A binder for this site on a bacterial SCP2 domain-containing protein has to meet two kinds of chemistry at once. A tryptophan and several smaller nonpolar side chains offer surface to bury, while nearby lysines and glutamates are costly to take out of water unless they find polar partners.

The target sequence is: MSTFPSLDYVQALRAHCNSLEPFNKATEWADVNLVLTFGEKRFWLKVYRGQIIDVMEYLPMSNAFGYRVVVSGQEDAWRDLMSGTKSWALLSTGRITIDGDLLEANRIHEALCLLVESLADVPEEK

The starting design, a helical minibinder of 65 residues, is: DEEEEELEKVLEKADERQLQRMAMYFRRRIRSLEDMGEDNSERLEELSGQFIEVLEFRKELAARQ

A model of the two together, with the target as the first chain:
Amino acid sequence: MSTFPSLDYVQALRAHCNSLEPFNKATEWADVNLVLTFGEKRFWLKVYRGQIIDVMEYLPMSNAFGYRVVVSGQEDAWRDLMSGTKSWALLSTGRITIDGDLLEANRIHEALCLLVESLADVPEEK
Amino acid sequence: DEEEEELEKVLEKADERQLQRMAMYFRRRIRSLEDMGEDNSERLEELSGQFIEVLEFRKELAARQ
């Protein structure tokens, strides 16, 4: 059952992103860890050479791996995205943000945009 | 085009700060695709059209003030 926001949902999101040729190309040379925040729920993702190769729930006291990029938004912003609000509307108005190490974020900027867009294509399942 | 209609709705209600943020978003995404060095002419054409539309609305807003 992949209900938003859950680790199972993020695994579905990972599978979707990994199936996208533009995402594979945008991350072809990537070696970066990022945190994806859905309100109070946070998930750590490892992006390596064309793939999201690992995901886990981010618990600051128990996560030793670090990260360089954060993609954040309140739950309502993400649910609006899943309901048809365009990703550019949420990103351009600051309801969803990309932060962290600017050099690292810029290197994979298109991939981060595709990741955000992908929530529109990964519905909740029961 | 549903995408074009959605953009126009947002632009009609946007203030200068929003228009600035939107212009930065489209420019940054266009630059990222160009820096990747791949032929994405369809995606670049769409993004460029959106960027131009934002700039036209900024010009119109400035003219009213």
């Amino acid at each position: 059952m992949s209900t938003f926001p859950s680790l199972d949902y993020v695994q579905a999101l990972r599978a979707h992103c990994n199936s996208l040729e533009p995402f594979n190309k945008a991350t072809e040379w990537a070696d970066v860890n990022l945190v994806l925040t859905f309100g109070e729920k946070r998930f750590w993702l490892k992006v390596y050479r064309g793939q999201i190769i690992d995901v886990m729930e981010y618990l600051p006291m128990s996560n030793a791996f670090g990260y360089r990029v954060v993609v954040s938004g309140q739950e309502d912003a993400w649910r609006d995205l899943m309901s048809g609000t365009k990703s550019w509307a949420l990103l351009s108005t600051g309801r969803i943000t990309i932060d962290g190490d600017l050099l690292e974020a810029n290197r994979i900027h298109e991939a981060l945009c595709l990741l955000v867009e992908s929530l529109a294509d990964v519905p909740e399942e029961k | 085009d549903e995408e074009e209609e959605e953009l126009e709705k947002v632009l009609e209600k946007a203030d200068e700060r929003q228009l600035q943020r939107m212009a930065m978003y489209f420019r940054r995404r266009i630059r990222s695709l160009e820096d990747m060095g791949e032929d994405n002419s369809e995606r670049l054409e769409e993004l460029s059209g959106q960027f131009i539309e934002v700039l036209e609305f900024r010009k119109e807003l400035a003219a009213r003030q």

All structures and outcomes here are computed predictions, and none has been confirmed by experiment. Substitutions are always in the binder, and each variant is compared with the working design, meaning the best one so far.

The first variant changes Ser32 to Gly and Arg43 to Met. Ser32, in helix 2, touches target His109 and hydrogen-bonds to the backbone of target Glu110. Arg43, in helix 3, touches target Pro22 and forms a salt bridge with Glu110. In this model, the pair appears to leave the binder worse at binding. No reliable pose emerges. Losing either polar link could be responsible, as could glycine's tendency to loosen helices.

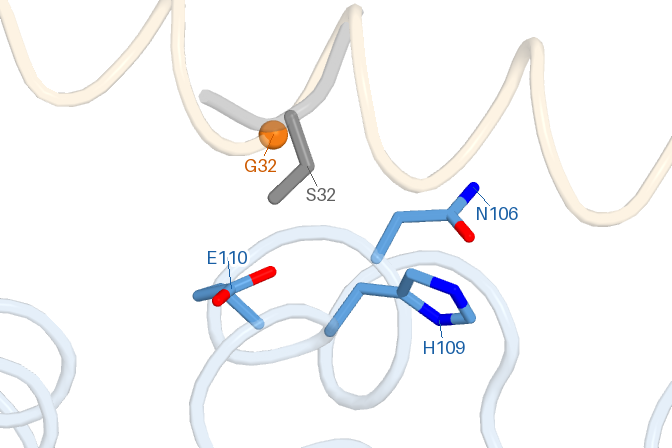
Ser32 to Gly beside target Asn106, His109 and Glu110, with the old side chain gray, the new one orange and target residues blue. The close-ups each come from a single predicted structure, whose polar contacts are dashed; some don't hold up in repeat predictions, and the text doesn't count them.

Leu33, in helix 2, rests against target Glu110. The Leu33 to Arg variant shows reduced predicted binding. Opposite charges might seem a natural match, but the binder cannot be placed with confidence, so no contacts explain the loss.

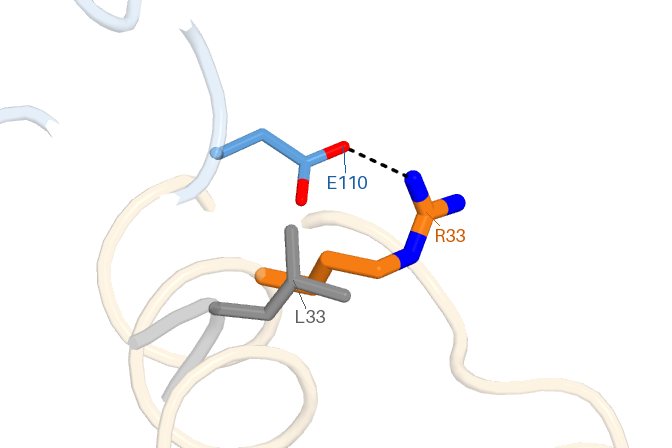
Leu33 to Arg beside target Glu110.

Glu6, in helix 1, lies against target Lys86 and Trp88. Compared with the working design, Glu6 to Ile produces about equivalent predicted binding and is not kept. Isoleucine touches the same residues, suggesting that the charge is dispensable, while binder Arg21 loses its hydrogen bond to the backbone of target Thr93.

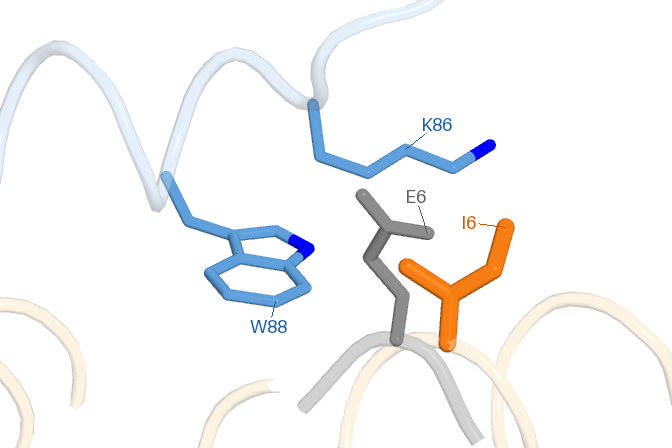
Glu6 to Ile beside target Lys86 and Trp88.

Next come Gln18 to Ala and Met22 to Val, in helix 2. Gln18 grazes target Thr93, and Met22 covers target Trp88 and Ser92. The model suggests that the pair leaves the binder worse at binding. Ala18 makes no lasting contact, Val22 only brushes Ser92, and hydrogen bonds to Trp88 and Thr93 disappear elsewhere. The shorter side chains may lack the necessary reach.

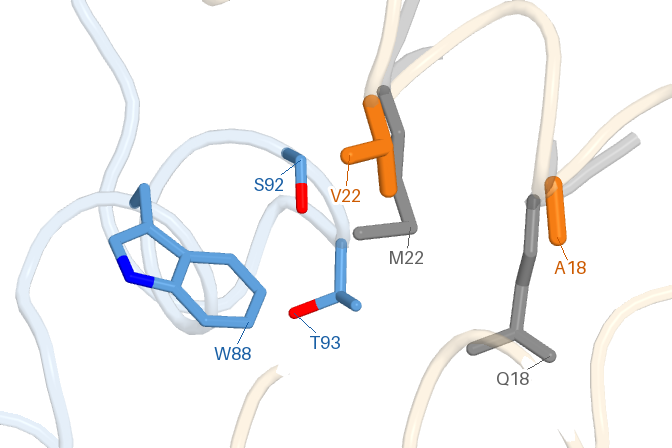
Met22 to Val and Gln18 to Ala beside target Trp88, Ser92 and Thr93.

Val10, in helix 1, touches target Trp88, while Met36, in helix 2, touches target Lys25, Ala26 and Glu110. The variant with Val10 to Ile and Met36 to Leu shows improved predicted binding and becomes the working design. Ile10 still meets Trp88, and Leu36 keeps Ala26 and Glu110. Elsewhere, binder Glu6 leaves target Lys86 and binder Met22 leaves Trp88. A snugger nonpolar fit is plausible, but neither substitution can be credited alone.

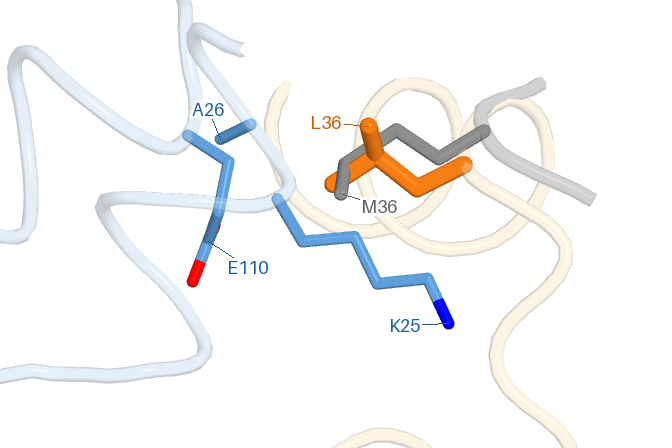
Met36 to Leu beside target Lys25, Ala26 and Glu110.

Glu12, in helix 1, has no steady partner on the target. Against the working design, Glu12 to Ala produces roughly equivalent computed binding and is dropped. Alanine also finds no partner, as expected of a position outside the interface.

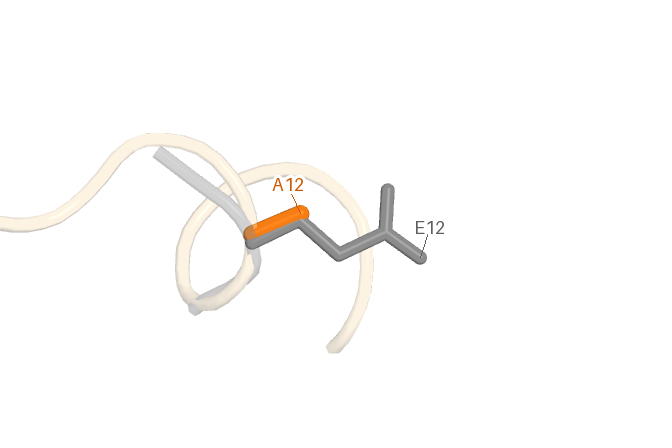
Glu12 to Ala, with no target residue near enough to draw.

In helix 2, Phe26 leans on target Trp88 and Arg28 on target His109. In this model, Phe26 to Arg with Arg28 to Asp appears to leave the binder far worse at binding. No dependable pose remains. Replacing an aromatic ring with a charge may be costly, though the charge reversal at position 28 could matter too.

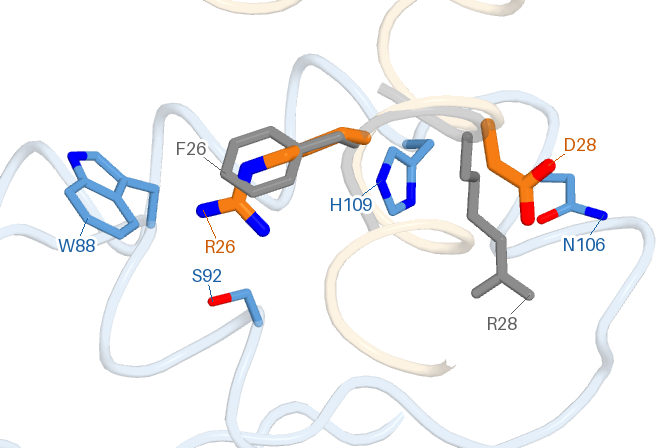
Phe26 to Arg and Arg28 to Asp, laid onto the earlier design's pose, beside target Trp88, Ser92, Asn106 and His109.

Glu6 now only grazes target Trp88, and Met22 touches target Ser92. The variant with Glu6 to Phe and Met22 to Phe shows reduced modelled binding. Phe6 meets target Lys86, Phe22 spreads over target Trp88, Ser92 and Thr93, and binder Arg28 gains a hydrogen bond to target Asn106. However, binder Arg21 loses Ser92 and Thr93, so the added bulk may displace a useful neighbor.

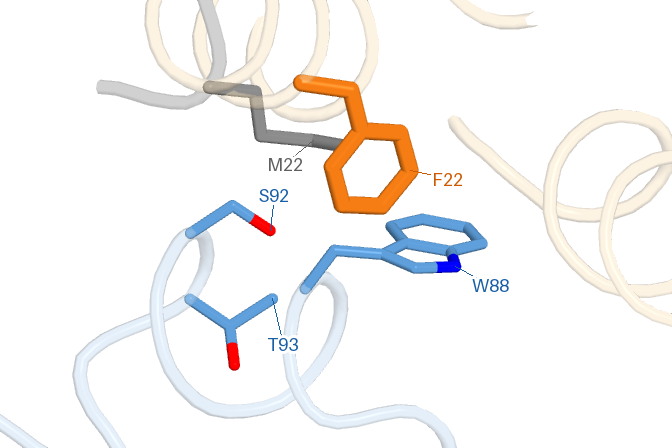
Met22 to Phe beside target Trp88, Ser92 and Thr93.

Another variant pairs Glu6 to Asn, at the edge of target Trp88, with Leu36 to Met, against target Ala26 and Glu110. Relative to the working design, it produces far looser predicted binding, with no trustworthy pose. Methionine was compatible with a pose at the start, so asparagine's poor helix propensity may contribute, but the effects cannot be separated.

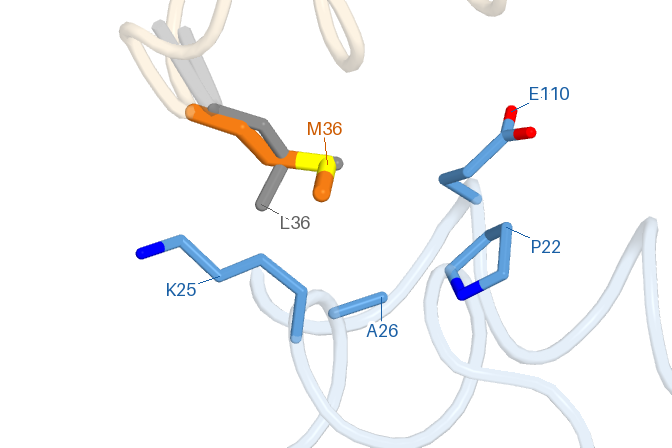
Leu36 to Met beside target Pro22, Lys25, Ala26 and Glu110.

Glu3, early in helix 1, touches target Lys86 and forms a salt bridge with it. In this model, Glu3 to Asp appears to leave the binder far better at binding, and it is carried forward. Asp3 keeps the bridge and also lies against target Trp88, while binder Phe26 gains target Ser92. Holding the same charge on a side chain one carbon shorter probably lets the surfaces sit closer.

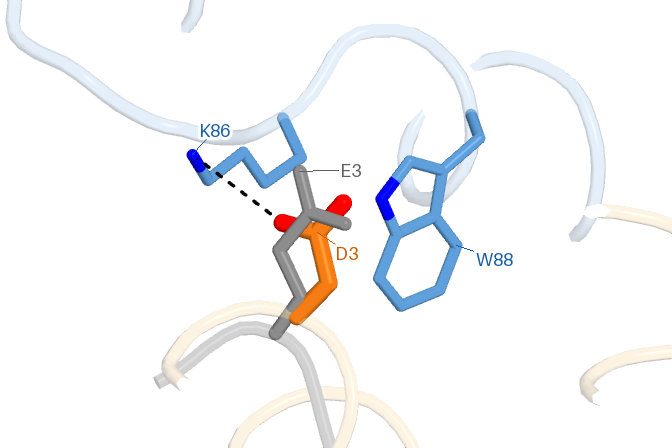
Glu3 to Asp beside target Lys86 and Trp88.

In this working design, Leu33 still rests on target Glu110. The Leu33 to Arg variant shows reduced predicted binding. Arg33 does form a salt bridge with Glu110, and some contacts appear elsewhere, but binder Ser32 loses its hydrogen bond to the Glu110 backbone and binder Phe26 loses target Ser92. The bridge apparently fails to repay what it disturbs.

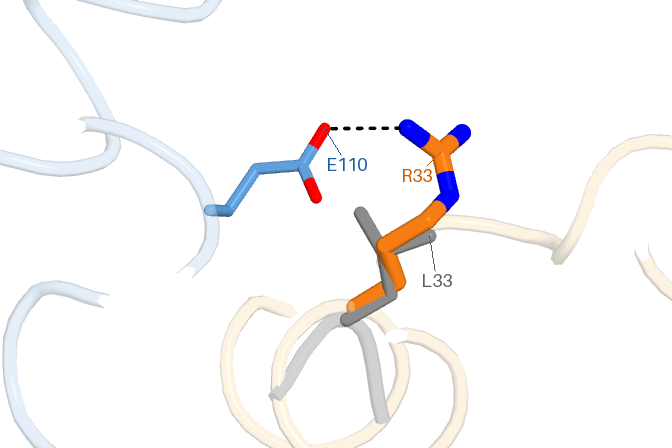
Leu33 to Arg next to target Glu110.

Arg21, in helix 2, lies over target Thr93 and Gly94, and Phe26 over target Trp88 and Ser92. Compared with the working design, Arg21 to Asn with Phe26 to Val produces far looser computed binding. The binder's placement becomes uncertain, perhaps because smaller side chains leave this patch poorly covered.

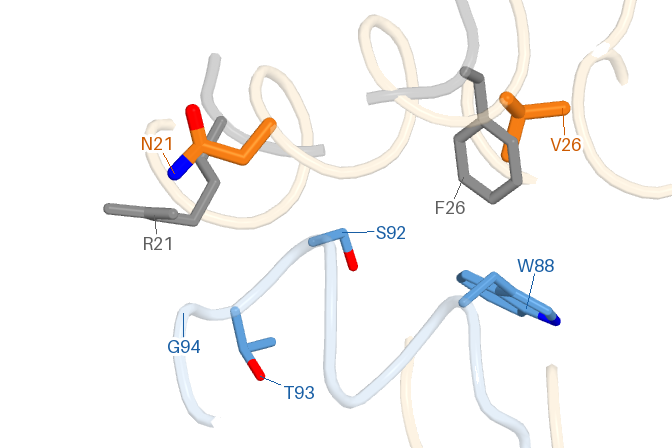
Arg21 to Asn and Phe26 to Val beside target Trp88, Ser92, Thr93 and Gly94.

Glu6 currently touches target Trp88, and Leu33 target Glu110. In the model, Glu6 to Tyr with Leu33 to Thr seems to leave the binder far worse at binding. No convincing pose is found. Crowding by tyrosine and lost packing from the small, polar threonine are both candidates.

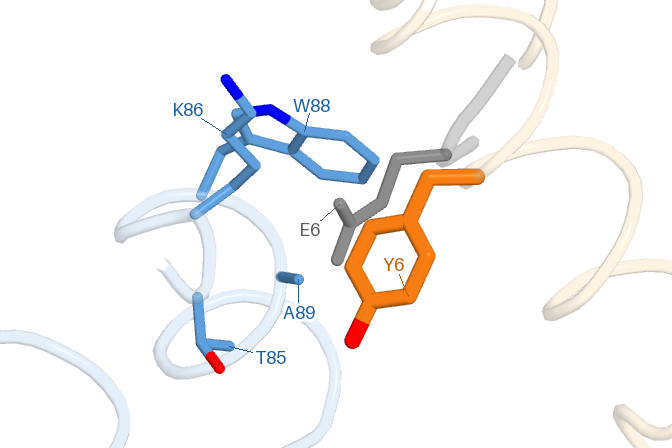
Glu6 to Tyr beside target Thr85, Lys86, Trp88 and Ala89.

Arg29, in helix 2, forms salt bridges with target Glu110 and Glu117 and touches target Cys113. The Arg29 to Ser variant shows improved predicted binding and becomes the working design. Ser29 hydrogen-bonds to target His109, and binder Tyr25 now reaches His109 and Cys113. Exposed salt bridges often contribute little, because water already satisfies both charges, and removing the long arginine may give the tyrosine room to settle.

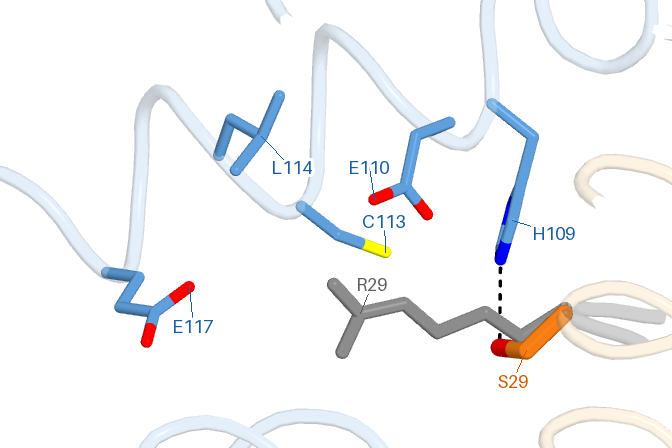
Arg29 to Ser beside target His109, Glu110, Cys113 and Glu117.

With Ser29 a helical turn away, Leu33 remains against target Glu110. Leu33 to Arg, compared with this working design, produces far looser predicted binding and no reliable pose. Repulsion from the former Arg29 is therefore unlikely to explain the earlier losses fully, and the position seems to prefer leucine's compact, nonpolar shape.

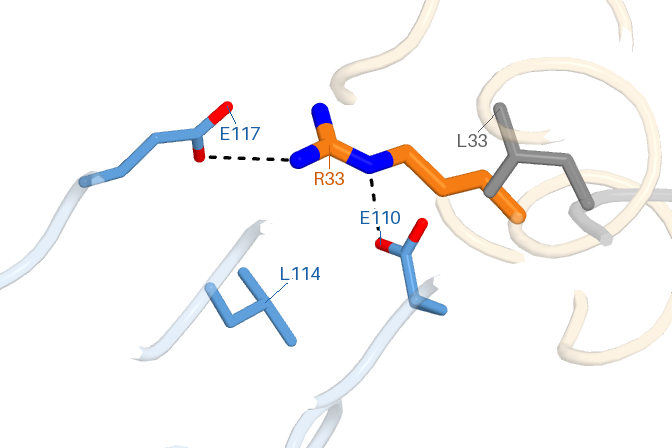
Leu33 to Arg beside target Glu110, Leu114 and Glu117.

Asp1, at the binder's tip, has no steady target contact, while Glu6 touches target Trp88. In this model, Asp1 to Ser with Glu6 to Ile appears to leave the binder better at binding, and both are kept. Ser1 stays free, Ile6 meets target Lys86 and Trp88, and binder Glu2 gains a salt bridge with Lys86. Ile6 alone was neutral earlier, so the gain may depend on Ser1 or on the substitutions adopted since.

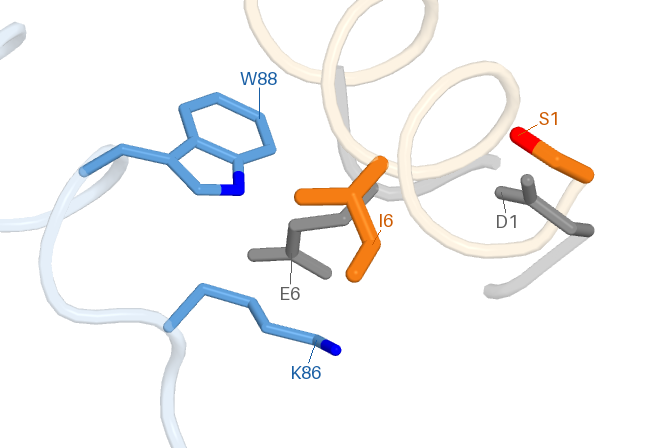
Glu6 to Ile and Asp1 to Ser beside target Lys86 and Trp88.

Tyr25, in helix 2, spans target Trp88, Leu91, Ser92, His109 and Cys113, and Leu33 touches target Glu110. The variant with Tyr25 to Phe and Leu33 to Arg shows greatly reduced predicted binding, without a dependable pose. Arg33 is damaging by itself, so the value of the tyrosine hydroxyl remains unknown.

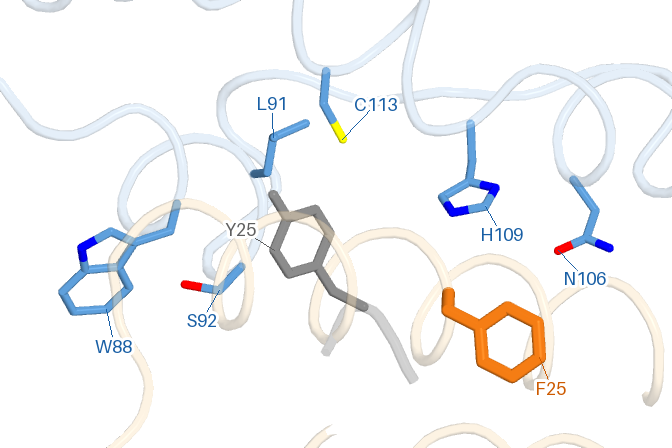
Tyr25 to Phe beside target Trp88, Leu91, Ser92, His109 and Cys113.

The best design overall carries Asp1 to Ser, Glu3 to Asp, Glu6 to Ile, Val10 to Ile, Arg29 to Ser and Met36 to Leu. Its interface is modelled with confidence, and it is predicted to bind far better than the starting design.

Its sequence is: SEDEEILEKILEKADERQLQRMAMYFRRSIRSLEDLGEDNSERLEELSGQFIEVLEFRKELAARQ

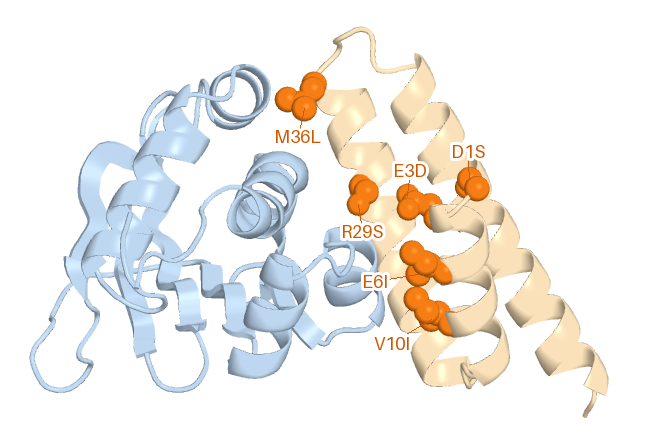
The whole final complex, with the target pale blue, the binder pale orange and side chains that differ from the start as orange spheres.

For this target, the predictions favor surrounding its Trp88 with nonpolar side chains, here binder Ile6, Leu7, Ile10, Tyr25 and Phe26. They favor acidic partners for target Lys86, especially a short aspartate at binder position 3, and a small polar residue at position 29, which seems to let Tyr25 reach target His109 and Cys113. Around target Glu110, the favored binder keeps Ser32 for its hydrogen bond, leucines at 33 and 36 for packing, and Arg43 for its charge, while its long Arg21 covers target Thr93 and Gly94.

The predictions most clearly disfavor arginine at binder position 33, despite the neighboring negative charge. Less certainly, because these substitutions came in pairs, they advise against removing the ring at 26, putting an aromatic residue or asparagine at 6, and exchanging Met22 for valine or phenylalanine.